Designing a minibinder against a strand edge of a PilZ domain-containing protein

The site poses a mixed chemical problem. An exposed strand edge offers backbone groups that want hydrogen-bonding partners, aromatic and aliphatic side chains beside it want to be covered, and charged residues around the rim punish careless placement. The target is a PilZ domain-containing protein, and the binder is an 89-residue helical minibinder with a short strand near its C-terminus. Structures and outcomes alike are computed, not measured: they are a model's predictions of binding, taken from how it rates the interface.

Target sequence: MNRLRFLRSPSPAPRPRRFAYPVPWRVDRSAAPHLRLVNDGREPLSGVTVSVAGGSRLRVSGPSSVQPGEAVRASVSGRHPERDTVLVVRWFPPDGREYLWQISL
Starting binder sequence: SAEALLRVLRTLIEVYSLILDGIPDEYKDDPDNLPDDVKEVKKMSEKNKKILEKIVNSGTTDEDELQKVFDEQKKIIQKDQTPYKLPDQ

In silico complex, binder last:
Amino acid sequence: MNRLRFLRSPSPAPRPRRFAYPVPWRVDRSAAPHLRLVNDGREPLSGVTVSVAGGSRLRVSGPSSVQPGEAVRASVSGRHPERDTVLVVRWFPPDGREYLWQISL
Amino acid sequence: SAEALLRVLRTLIEVYSLILDGIPDEYKDDPDNLPDDVKEVKKMSEKNKKILEKIVNSGTTDEDELQKVFDEQKKIIQKDQTPYKLPDQ
Repeated sequence: MNRLRFLRSPSPAPRPRRFAYPVPWRVDRSAAPHLRLVNDGREPLSGVTVSVAGGSRLRVSGPSSVQPGEAVRASVSGRHPERDTVLVVRWFPPDGREYLWQISL
Repeated sequence: SAEALLRVLRTLIEVYSLILDGIPDEYKDDPDNLPDDVKEVKKMSEKNKKILEKIVNSGTTDEDELQKVFDEQKKIIQKDQTPYKLPDQ
């Protein structure tokens, strides 16, 4: 009875994952009040959600798994969203850590 | 409205609280050995949380006062390029 040995190549020592890392999102405001949150990073982002606080309403469309170059659309409706509204975006990069970012309008 | 501004400020307090809770416990036991990016996030989150709590806990409904505080927070948020890690669950 032959046992198969699984040889693990030693992984290169991972660079320490920074607790805070550069925000992968580019916020395209050119079609306000419709925002595009573009993944300008190099890795896919999962579990992407956007929420709103303050005096505006939010409609979100797009994938919750956002590949590099893809976008989530956020349509903000309110009288003066720039004065009384913040968005909060949440996502998971492939390492499974959860990140949160605040967006002013 | 003052109610809308208070909702924003309370949400920001909640975000800063989550960020501070997300700092791993091993860093909290040795604060002098925090990585620089952790120190920066912690310092900024504590400072801004205190500012926001002070005005929210004052009970003010003065819209101009609340707006001034949020306008200062907007400047900070618009320059912030570093996302905040939430606590592991």

On the target, Tyr21, Trp91, Tyr99 and Trp101 form an aromatic patch, Phe19 stands nearby, and Val86, Val88 and Leu100 add greasy surface. Arg18, Arg83, Arg97, Glu82, Asp84 and Glu98 supply the charge. The starting binder laid its first helix along Ala53, Gly54 and the Asp84 to Val88 stretch, and its fourth helix over Arg83 and Gln102 to Ser104. Its C-terminal strand paired with the target's edge through backbone hydrogen bonds to Val23, Glu98 and Leu100.

The first candidate carried two mutations in the binder's fourth helix, glutamine 67 to serine and phenylalanine 70 to leucine. Gln67 had used its side chain to hydrogen-bond the backbone of the target's Arg83, and Phe70 had covered Arg83 and Asp84. The pair is predicted to impair binding severely, so the parent sequence stayed. The model gave no trustworthy placement for the new side chains, so their contacts cannot be read. Possibly the shorter serine and the non-aromatic leucine covered Arg83 less well.

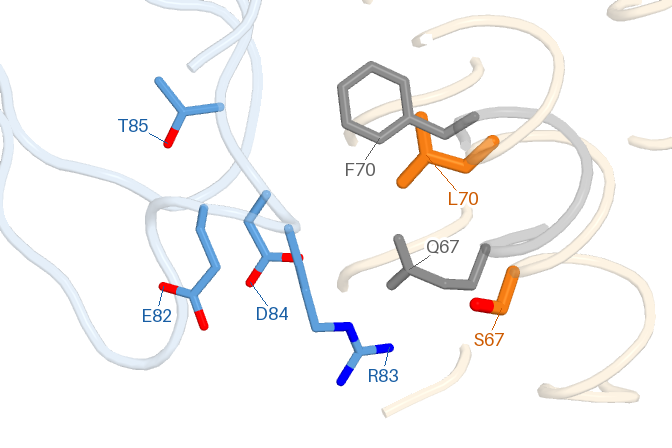
Phenylalanine 70 to leucine and glutamine 67 to serine near target residues Glu82, Arg83, Asp84 and Thr85, with old side chains gray, new ones orange and the target blue. Here and below, any dashes link polar atoms that lie close in one sampled model; the text counts only contacts that most of the models share.

The next candidate combined isoleucine 19 to leucine, in the first helix, with phenylalanine 70 to glutamine. Ile19 had only grazed the target's Phe19, while Phe70 covered Arg83 and Asp84. Together they are predicted to impair binding, and the parent sequence was kept. The binder shifted: Leu19 now met Leu4, Arg5 and Phe6, but Gln70 only grazed Arg83 and Thr85, and binder residues Leu12, Ile23 and Ile77 each lost a hydrophobic contact. A polar glutamine probably replaces an aromatic ring poorly here, though the shift blurs the cause.

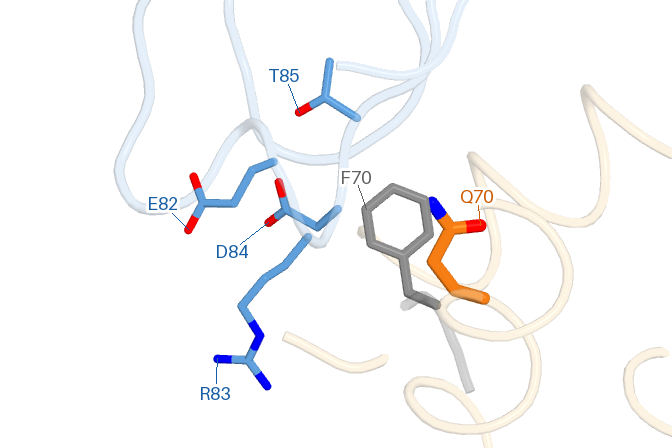
Phenylalanine 70 to glutamine, drawn with target residues Glu82, Arg83, Asp84 and Thr85.

Attention then moved to the C-terminal strand and the loop after it, with lysine 85 to tyrosine and leucine 86 to isoleucine. Lys85 had lain against Phe19 and Arg97; Leu86 had paired backbone to backbone with Glu98 and covered Glu98 and Leu100. Binding is predicted to be essentially unchanged, and the parent sequence stayed. The binder settled differently, with Tyr85 brushing Arg17, Pro22 and Val23 and Ile86 touching nothing steadily. The contacts do not show what made up for these losses.

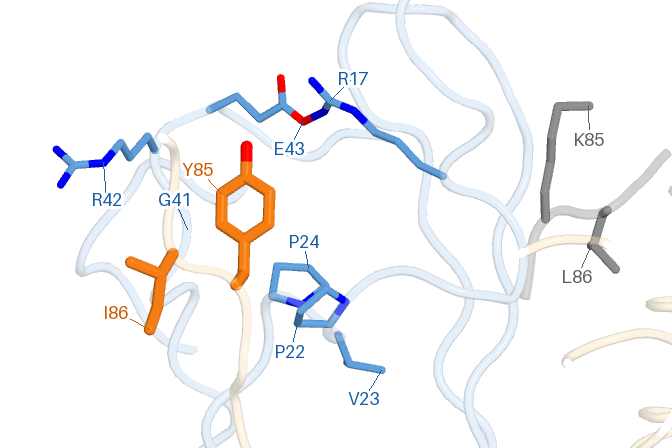
Lysine 85 to tyrosine and leucine 86 to isoleucine, the old binder laid onto the new pose, with target residues Arg17, Pro22, Val23, Pro24, Gly41, Arg42 and Glu43.

Another candidate paired threonine 11 to asparagine, in the first helix, with leucine 52 to valine, in the third. Thr11 had rested on Ala53; Leu52 had no steady contact with the target. This pair is predicted to improve binding, and it became the new parent sequence. Asn11 still rested on Ala53, now joined there by the binder's Val8, while Leu12 lost Val86 and Asp37 lost its hydrogen bond to the backbone of Ala20. Such a mixed exchange does not explain the gain, and neither mutation can claim it alone.

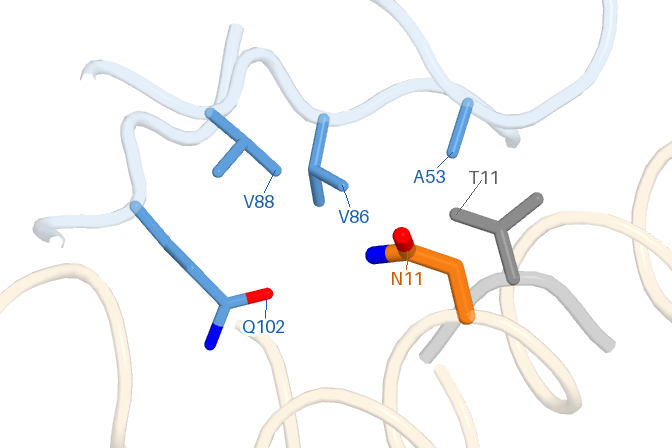
Threonine 11 to asparagine, drawn with target residues Ala53, Val86, Val88 and Gln102.

Asparagine 33 to tyrosine, in a loop, was then tried with phenylalanine 70 to methionine. Asn33 had touched nothing on the target, whereas Phe70 now covered Val86 as well as Arg83 and Asp84. The candidate is predicted to impair binding severely, and the parent sequence held. Neither new side chain was placed with confidence, so no contact can be cited. Methionine is greasy but not aromatic, which may matter at position 70; the effect of Tyr33 remains unknown.

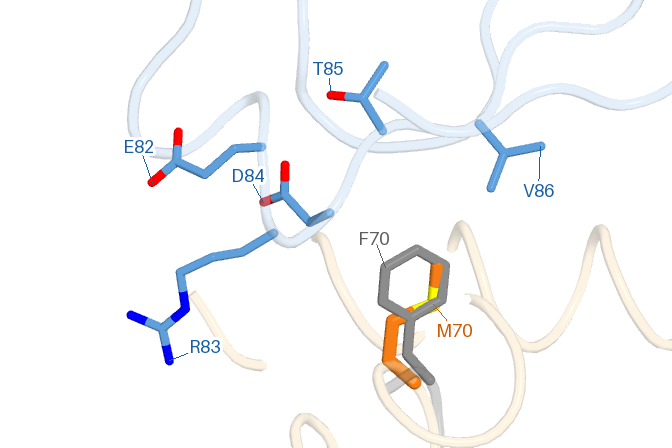
Phenylalanine 70 to methionine, drawn with target residues Glu82, Arg83, Asp84, Thr85 and Val86.

Valine 38 to leucine, in the third helix, came together with phenylalanine 70 to tyrosine. Val38 had rested on the target's Phe19, and Phe70 on Arg83, Asp84 and Val86. Binding is predicted to be impaired, and the parent sequence was retained. Tyr70 kept Arg83 and Val86 and gained a side-chain hydrogen bond to the backbone of Thr85, while Leu38 still met Phe19. Yet the binder shifted, and Ile23 and Val41 both came away from Phe19. The larger leucine may have crowded its neighbors there, but tyrosine's part cannot be separated out.

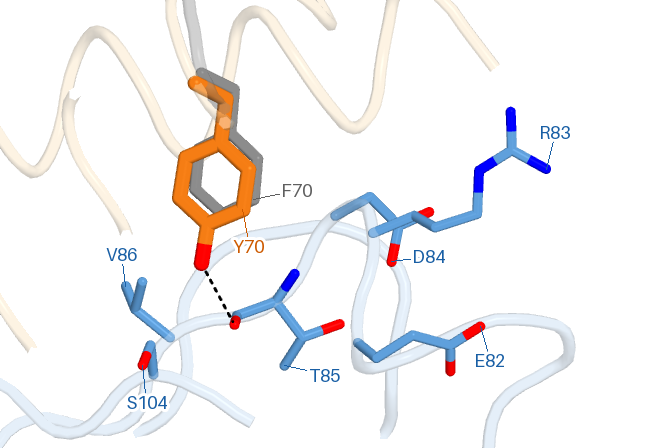
Phenylalanine 70 to tyrosine, drawn with target residues Glu82, Arg83, Asp84, Thr85, Val86 and Ser104.

The following candidate held aspartate 30 to tyrosine, in a loop, and lysine 74 to arginine, in the fourth helix. Asp30 had no steady contact; Lys74 hydrogen-bonded the backbone of Glu82 through its side chain and lay against Ser104. The two are predicted to make next to no difference to binding, so the parent sequence stayed. Arg74 reproduced both of lysine's contacts and Tyr30 touched nothing, as might be expected when one long, positively charged side chain replaces another.

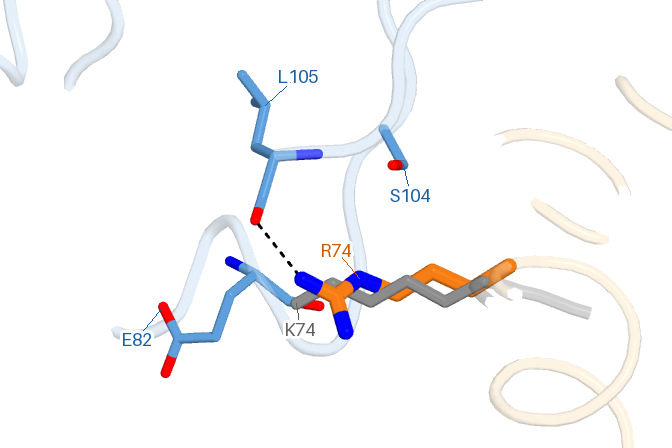
Lysine 74 to arginine, drawn with target residues Glu82, Ser104 and Leu105.

In the third helix, valine 41 to isoleucine was combined with serine 45 to methionine. Val41 had rested on the target's Phe19; Ser45 had not reached the target. The combination is predicted to improve binding, and it became the parent sequence. Ile41 stayed on Phe19, Asp37 formed a salt bridge with Arg18, and Pro83 reached Trp101. Backbone hydrogen bonds from Asp80 to Trp101 and from Gln81 to Val23 were lost. Isoleucine's extra bulk may cover Phe19 better, but Met45 could have contributed from within the binder.

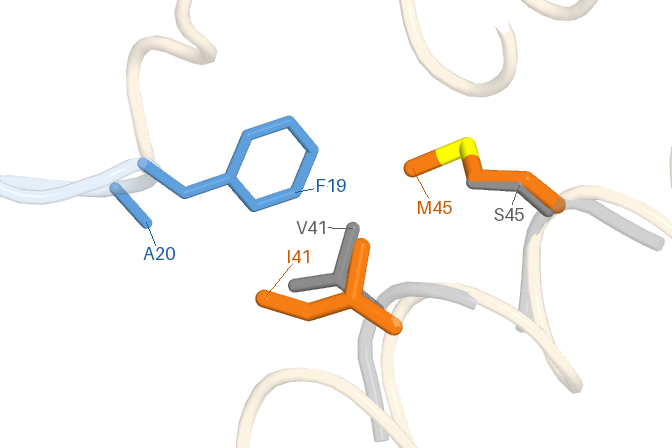
Valine 41 to isoleucine and serine 45 to methionine, drawn with target residues Phe19 and Ala20.

Two mutations in the first helix followed, alanine 4 to leucine and asparagine 11 to aspartate. Ala4 had sat against Asp84, and Asn11 against Ala53. This candidate is predicted to impair binding severely, leaving the parent sequence in place. Asp11 kept Ala53 and even hydrogen-bonded the backbone of Gly54, but Leu4 moved to Gly55, Leu5 and Val8 lost Asp84, and Arg7 lost its own hydrogen bond to Gly54. The bulkier Leu4 may have disturbed this end of the helix.

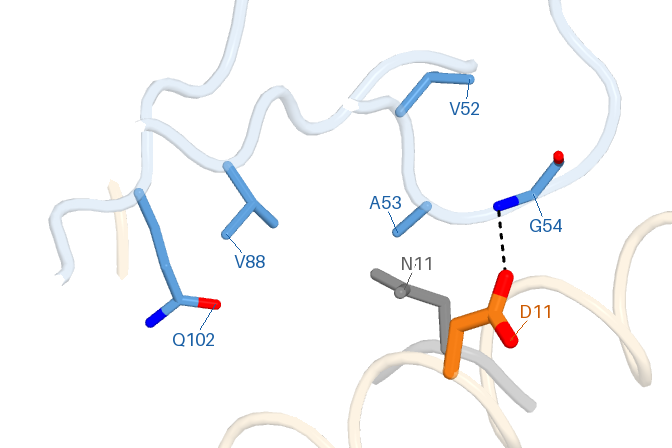
Asparagine 11 to aspartate, drawn with target residues Val52, Ala53, Gly54, Val88 and Gln102.

Glutamine 78 to arginine, at the end of the fourth helix, was joined by proline 83 to isoleucine, in the strand. Gln78 had hydrogen-bonded Ser104. Pro83 had nestled among Tyr21, Pro22, Val23, Trp91, Tyr99 and Trp101. The pair is predicted to impair binding severely, and the parent sequence was kept. Arg78 held Ser104 and added a hydrogen bond to the backbone of Leu105, but the binder shifted and Ile83 lost all steady contact. Isoleucine may simply be too bulky for the aromatic patch.

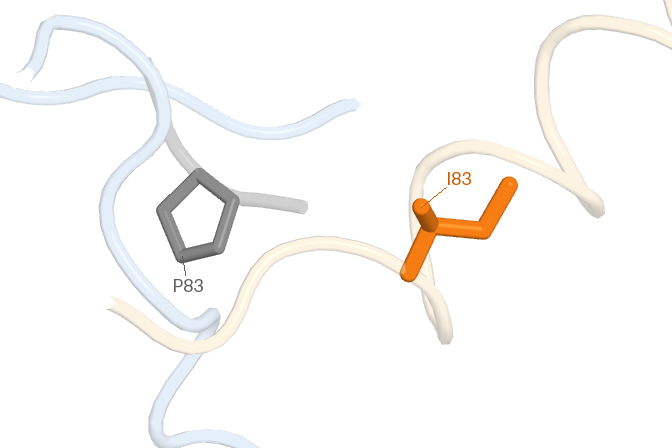
Proline 83 to isoleucine, the old binder laid onto the new pose, where no target residue is close enough to be drawn.

Arginine 7 to tyrosine, in the first helix, was tested with threonine 82 to tryptophan, in the strand. Arg7 had hydrogen-bonded the backbone of Gly54 through its side chain, and Thr82 had rested on Ala20. Together they are predicted to impair binding severely, so the parent sequence remained. Tyr7 touched Ala53 and Gly54 without the hydrogen bond. Trp82 spread over Ala20, Tyr21 and Pro22, while its neighbors Pro83 and Tyr84 lost Trp101 and Ala20 respectively. The large ring may have pushed the strand out of its best fit.

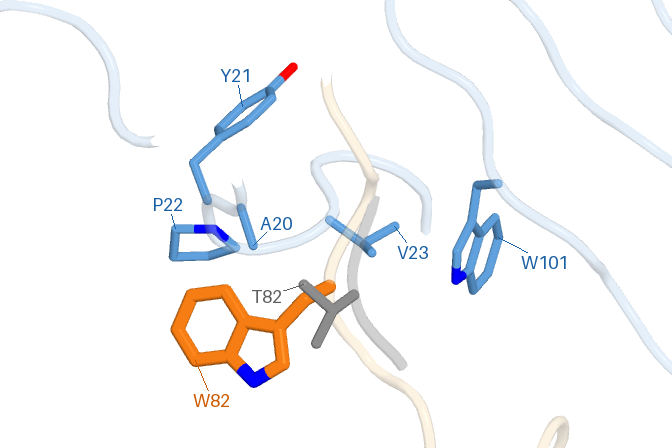
Threonine 82 to tryptophan, drawn with target residues Ala20, Tyr21, Pro22, Val23 and Trp101.

Phenylalanine 70 to leucine returned, this time beside proline 83 to arginine. Phe70 had covered the target's Arg83, Asp84 and Val86, and Pro83 the aromatic patch. Binding is predicted to be severely impaired, and the parent sequence stood. The binder shifted, Leu70 only skimmed the target's Arg83 and Asp84, and the binder's new arginine had no steady contact. Ala4 and Arg7 also lost their hold on the target. A long, charged side chain is probably a poor match for a greasy aromatic patch.

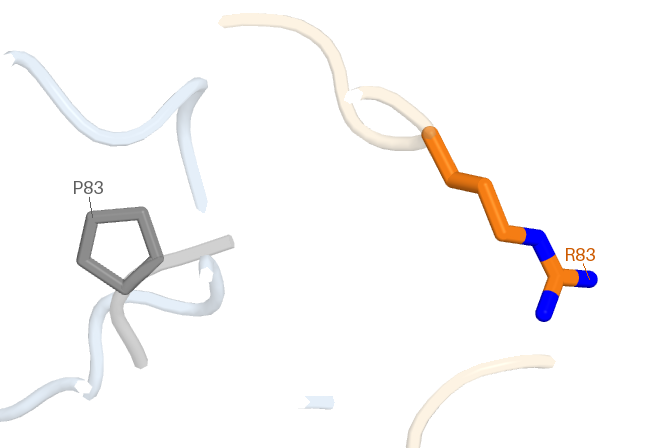
Proline 83 to arginine, the old binder laid onto the new pose, where no target residue is close enough to be drawn.

Valine 8 to histidine, in the first helix, came with tyrosine 84 to leucine, in the strand. Val8 had met Ala53, Asp84, Thr85 and Val86; the binder's Tyr84 had covered Phe19 and Ala20 while pairing backbone to backbone with Leu100. The candidate is predicted to impair binding severely, and the parent sequence was retained. The new side chains had no reliable placement. Histidine's polarity may suit Val8's largely hydrophobic surroundings badly, but losing the tyrosine ring could matter as much.

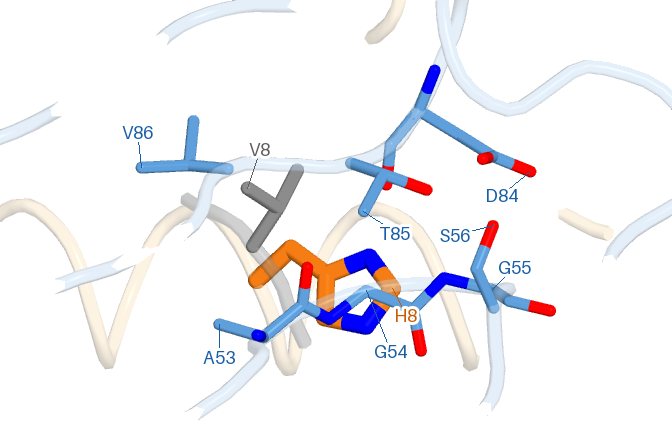
Valine 8 to histidine, laid onto the earlier design's pose, with target residues Ala53, Gly54, Gly55, Ser56, Asp84, Thr85 and Val86.

Isoleucine 19 to leucine reappeared with isoleucine 77 to serine, in the fourth helix. Ile19 now rested firmly on the target's Phe19, and Ile77 on Gln102. The outcome is a severe predicted impairment of binding, and the parent sequence did not change. Leu19 slid to a glancing touch on Leu100, Ser77 barely met Gln102, and the shifted binder lost contacts from Val8 and Val15. Small, polar serine probably covers too little surface, though Leu19 may share the blame.

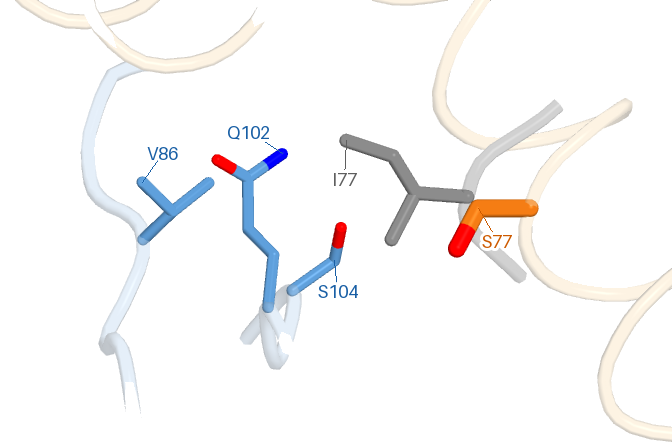
Isoleucine 77 to serine, drawn with target residues Val86, Gln102 and Ser104.

Asparagine 11 to threonine, restoring the original residue, was paired with threonine 82 to phenylalanine. Asn11 had rested on Ala53, and Thr82 on Ala20. The pair is predicted to impair binding severely, and the parent sequence was kept. Thr11 still met Ala53, but Phe82 made only glancing contact with Leu4, Ala20, Tyr21 and Val23. The binder shifted, and its Ile23 and Ile41 both left Phe19. As with tryptophan, a large ring at position 82 may be hard to accommodate.

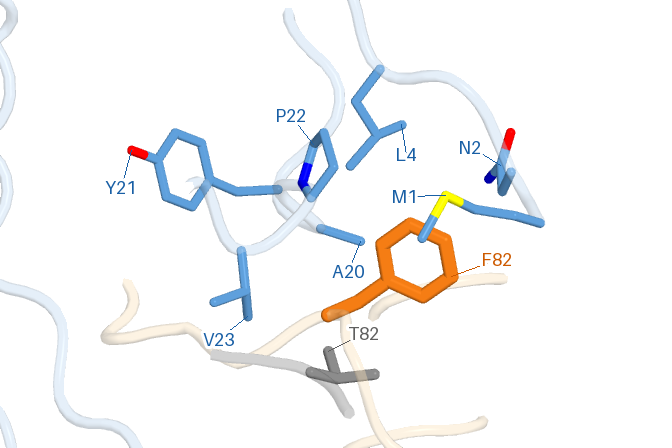
Threonine 82 to phenylalanine, drawn with target residues Met1, Asn2, Leu4, Ala20, Tyr21, Pro22 and Val23.

Lysine 49 to leucine, in the third helix, was combined with proline 83 to alanine. Lys49 had no steady contact; Pro83 touched Tyr21, Pro22, Val23, Trp91, Tyr99 and Trp101. The two are predicted to improve binding, and they entered the parent sequence. Ala83 kept Tyr21, Val23, Trp91 and Tyr99 and gained a backbone hydrogen bond with Tyr21. Those from Asp80 to Trp101 and Gln81 to Val23 returned, while Gln78 lost Ser104. A small side chain may let the strand sit close, though Leu49 could have helped.

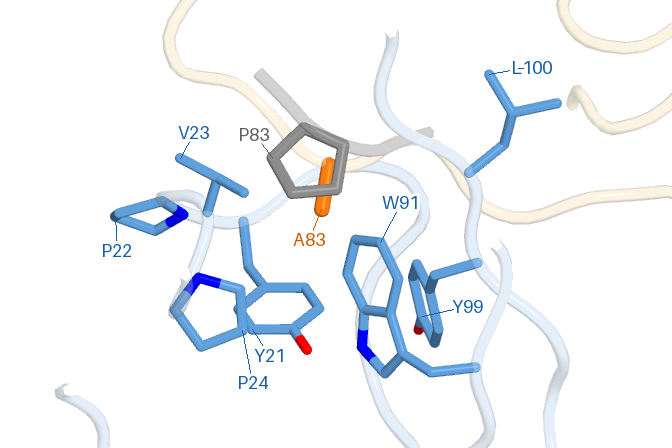
Proline 83 to alanine, drawn with target residues Tyr21, Pro22, Val23, Pro24, Trp91, Tyr99 and Leu100.

Arginine 7 to glutamate was tried with glutamine 81 to arginine, in the loop before the strand. Arg7 had hydrogen-bonded the backbone of Gly54, and Gln81 had paired with and rested on Val23. Binding is predicted to stay about the same, so the parent sequence was not replaced. Glu7 touched Gly54 without the hydrogen bond, while Arg81 kept Val23, reached Trp101 and hydrogen-bonded the backbone of Trp25. The gain at one position may have offset the loss at the other.

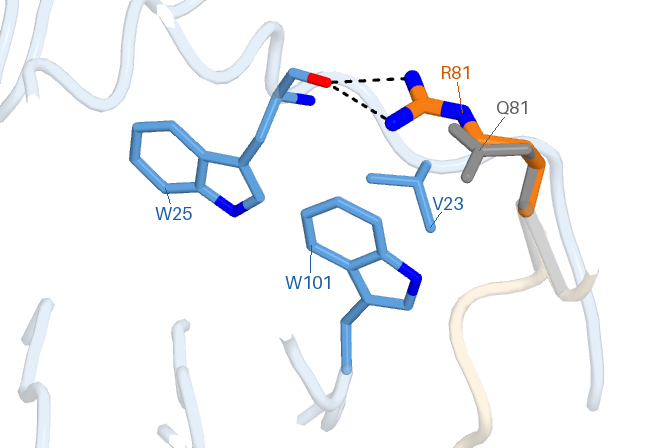
Glutamine 81 to arginine, drawn with target residues Val23, Trp25 and Trp101.

The best design was therefore the parent sequence carrying asparagine 11, isoleucine 41, methionine 45, leucine 49, valine 52 and alanine 83. It is predicted to bind far better than the starting sequence.

Final binder sequence: SAEALLRVLRNLIEVYSLILDGIPDEYKDDPDNLPDDVKEIKKMMEKNLKIVEKIVNSGTTDEDELQKVFDEQKKIIQKDQTAYKLPDQ

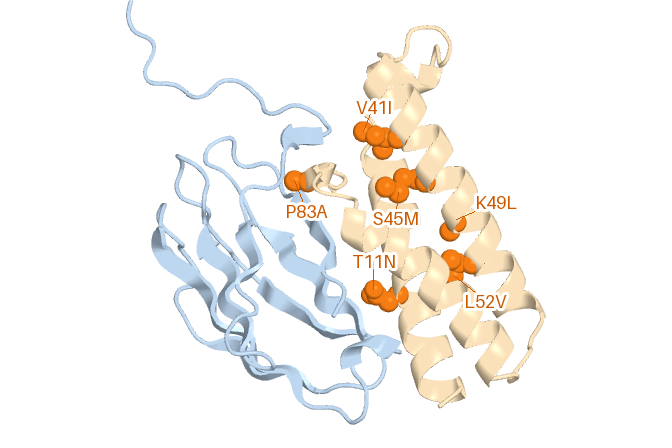
The whole final complex, target pale blue and binder pale orange, with the side chains that differ from the start as orange spheres.

The predictions favor a binder that covers this target's greasy surfaces snugly and keeps its strand paired along the edge. Position 83 faces the aromatic patch and seems to want something small: alanine came with a gain, whereas isoleucine and arginine lost contact. Threonine is the safer choice at 82, since both large aromatic replacements came with severe losses. Position 70 favors phenylalanine over the target's Arg83, Asp84 and Val86; leucine, glutamine, methionine and tyrosine all appeared in weaker candidates, always with a partner mutation. Aliphatic residues at 8, 19, 41 and 77 suit the surfaces around Val86, Phe19 and Gln102, with isoleucine preferred to leucine at 19.

Asparagine is the best-supported choice at 11, though its contact with Ala53 does not explain why. Position 74 needs a long, positively charged side chain, and either lysine or arginine serves. Positions 7 and 81 look more tolerant, since glutamate and arginine there together changed little. Away from the target, valine 52, methionine 45 and leucine 49 all came with gains, so the binder's own packing may matter too. What to avoid is bulk or charge against the aromatic patch, polar replacements on the greasy faces, and any change that lifts the strand off the edge. Because every candidate carried two mutations, these preferences remain provisional until each is tested alone.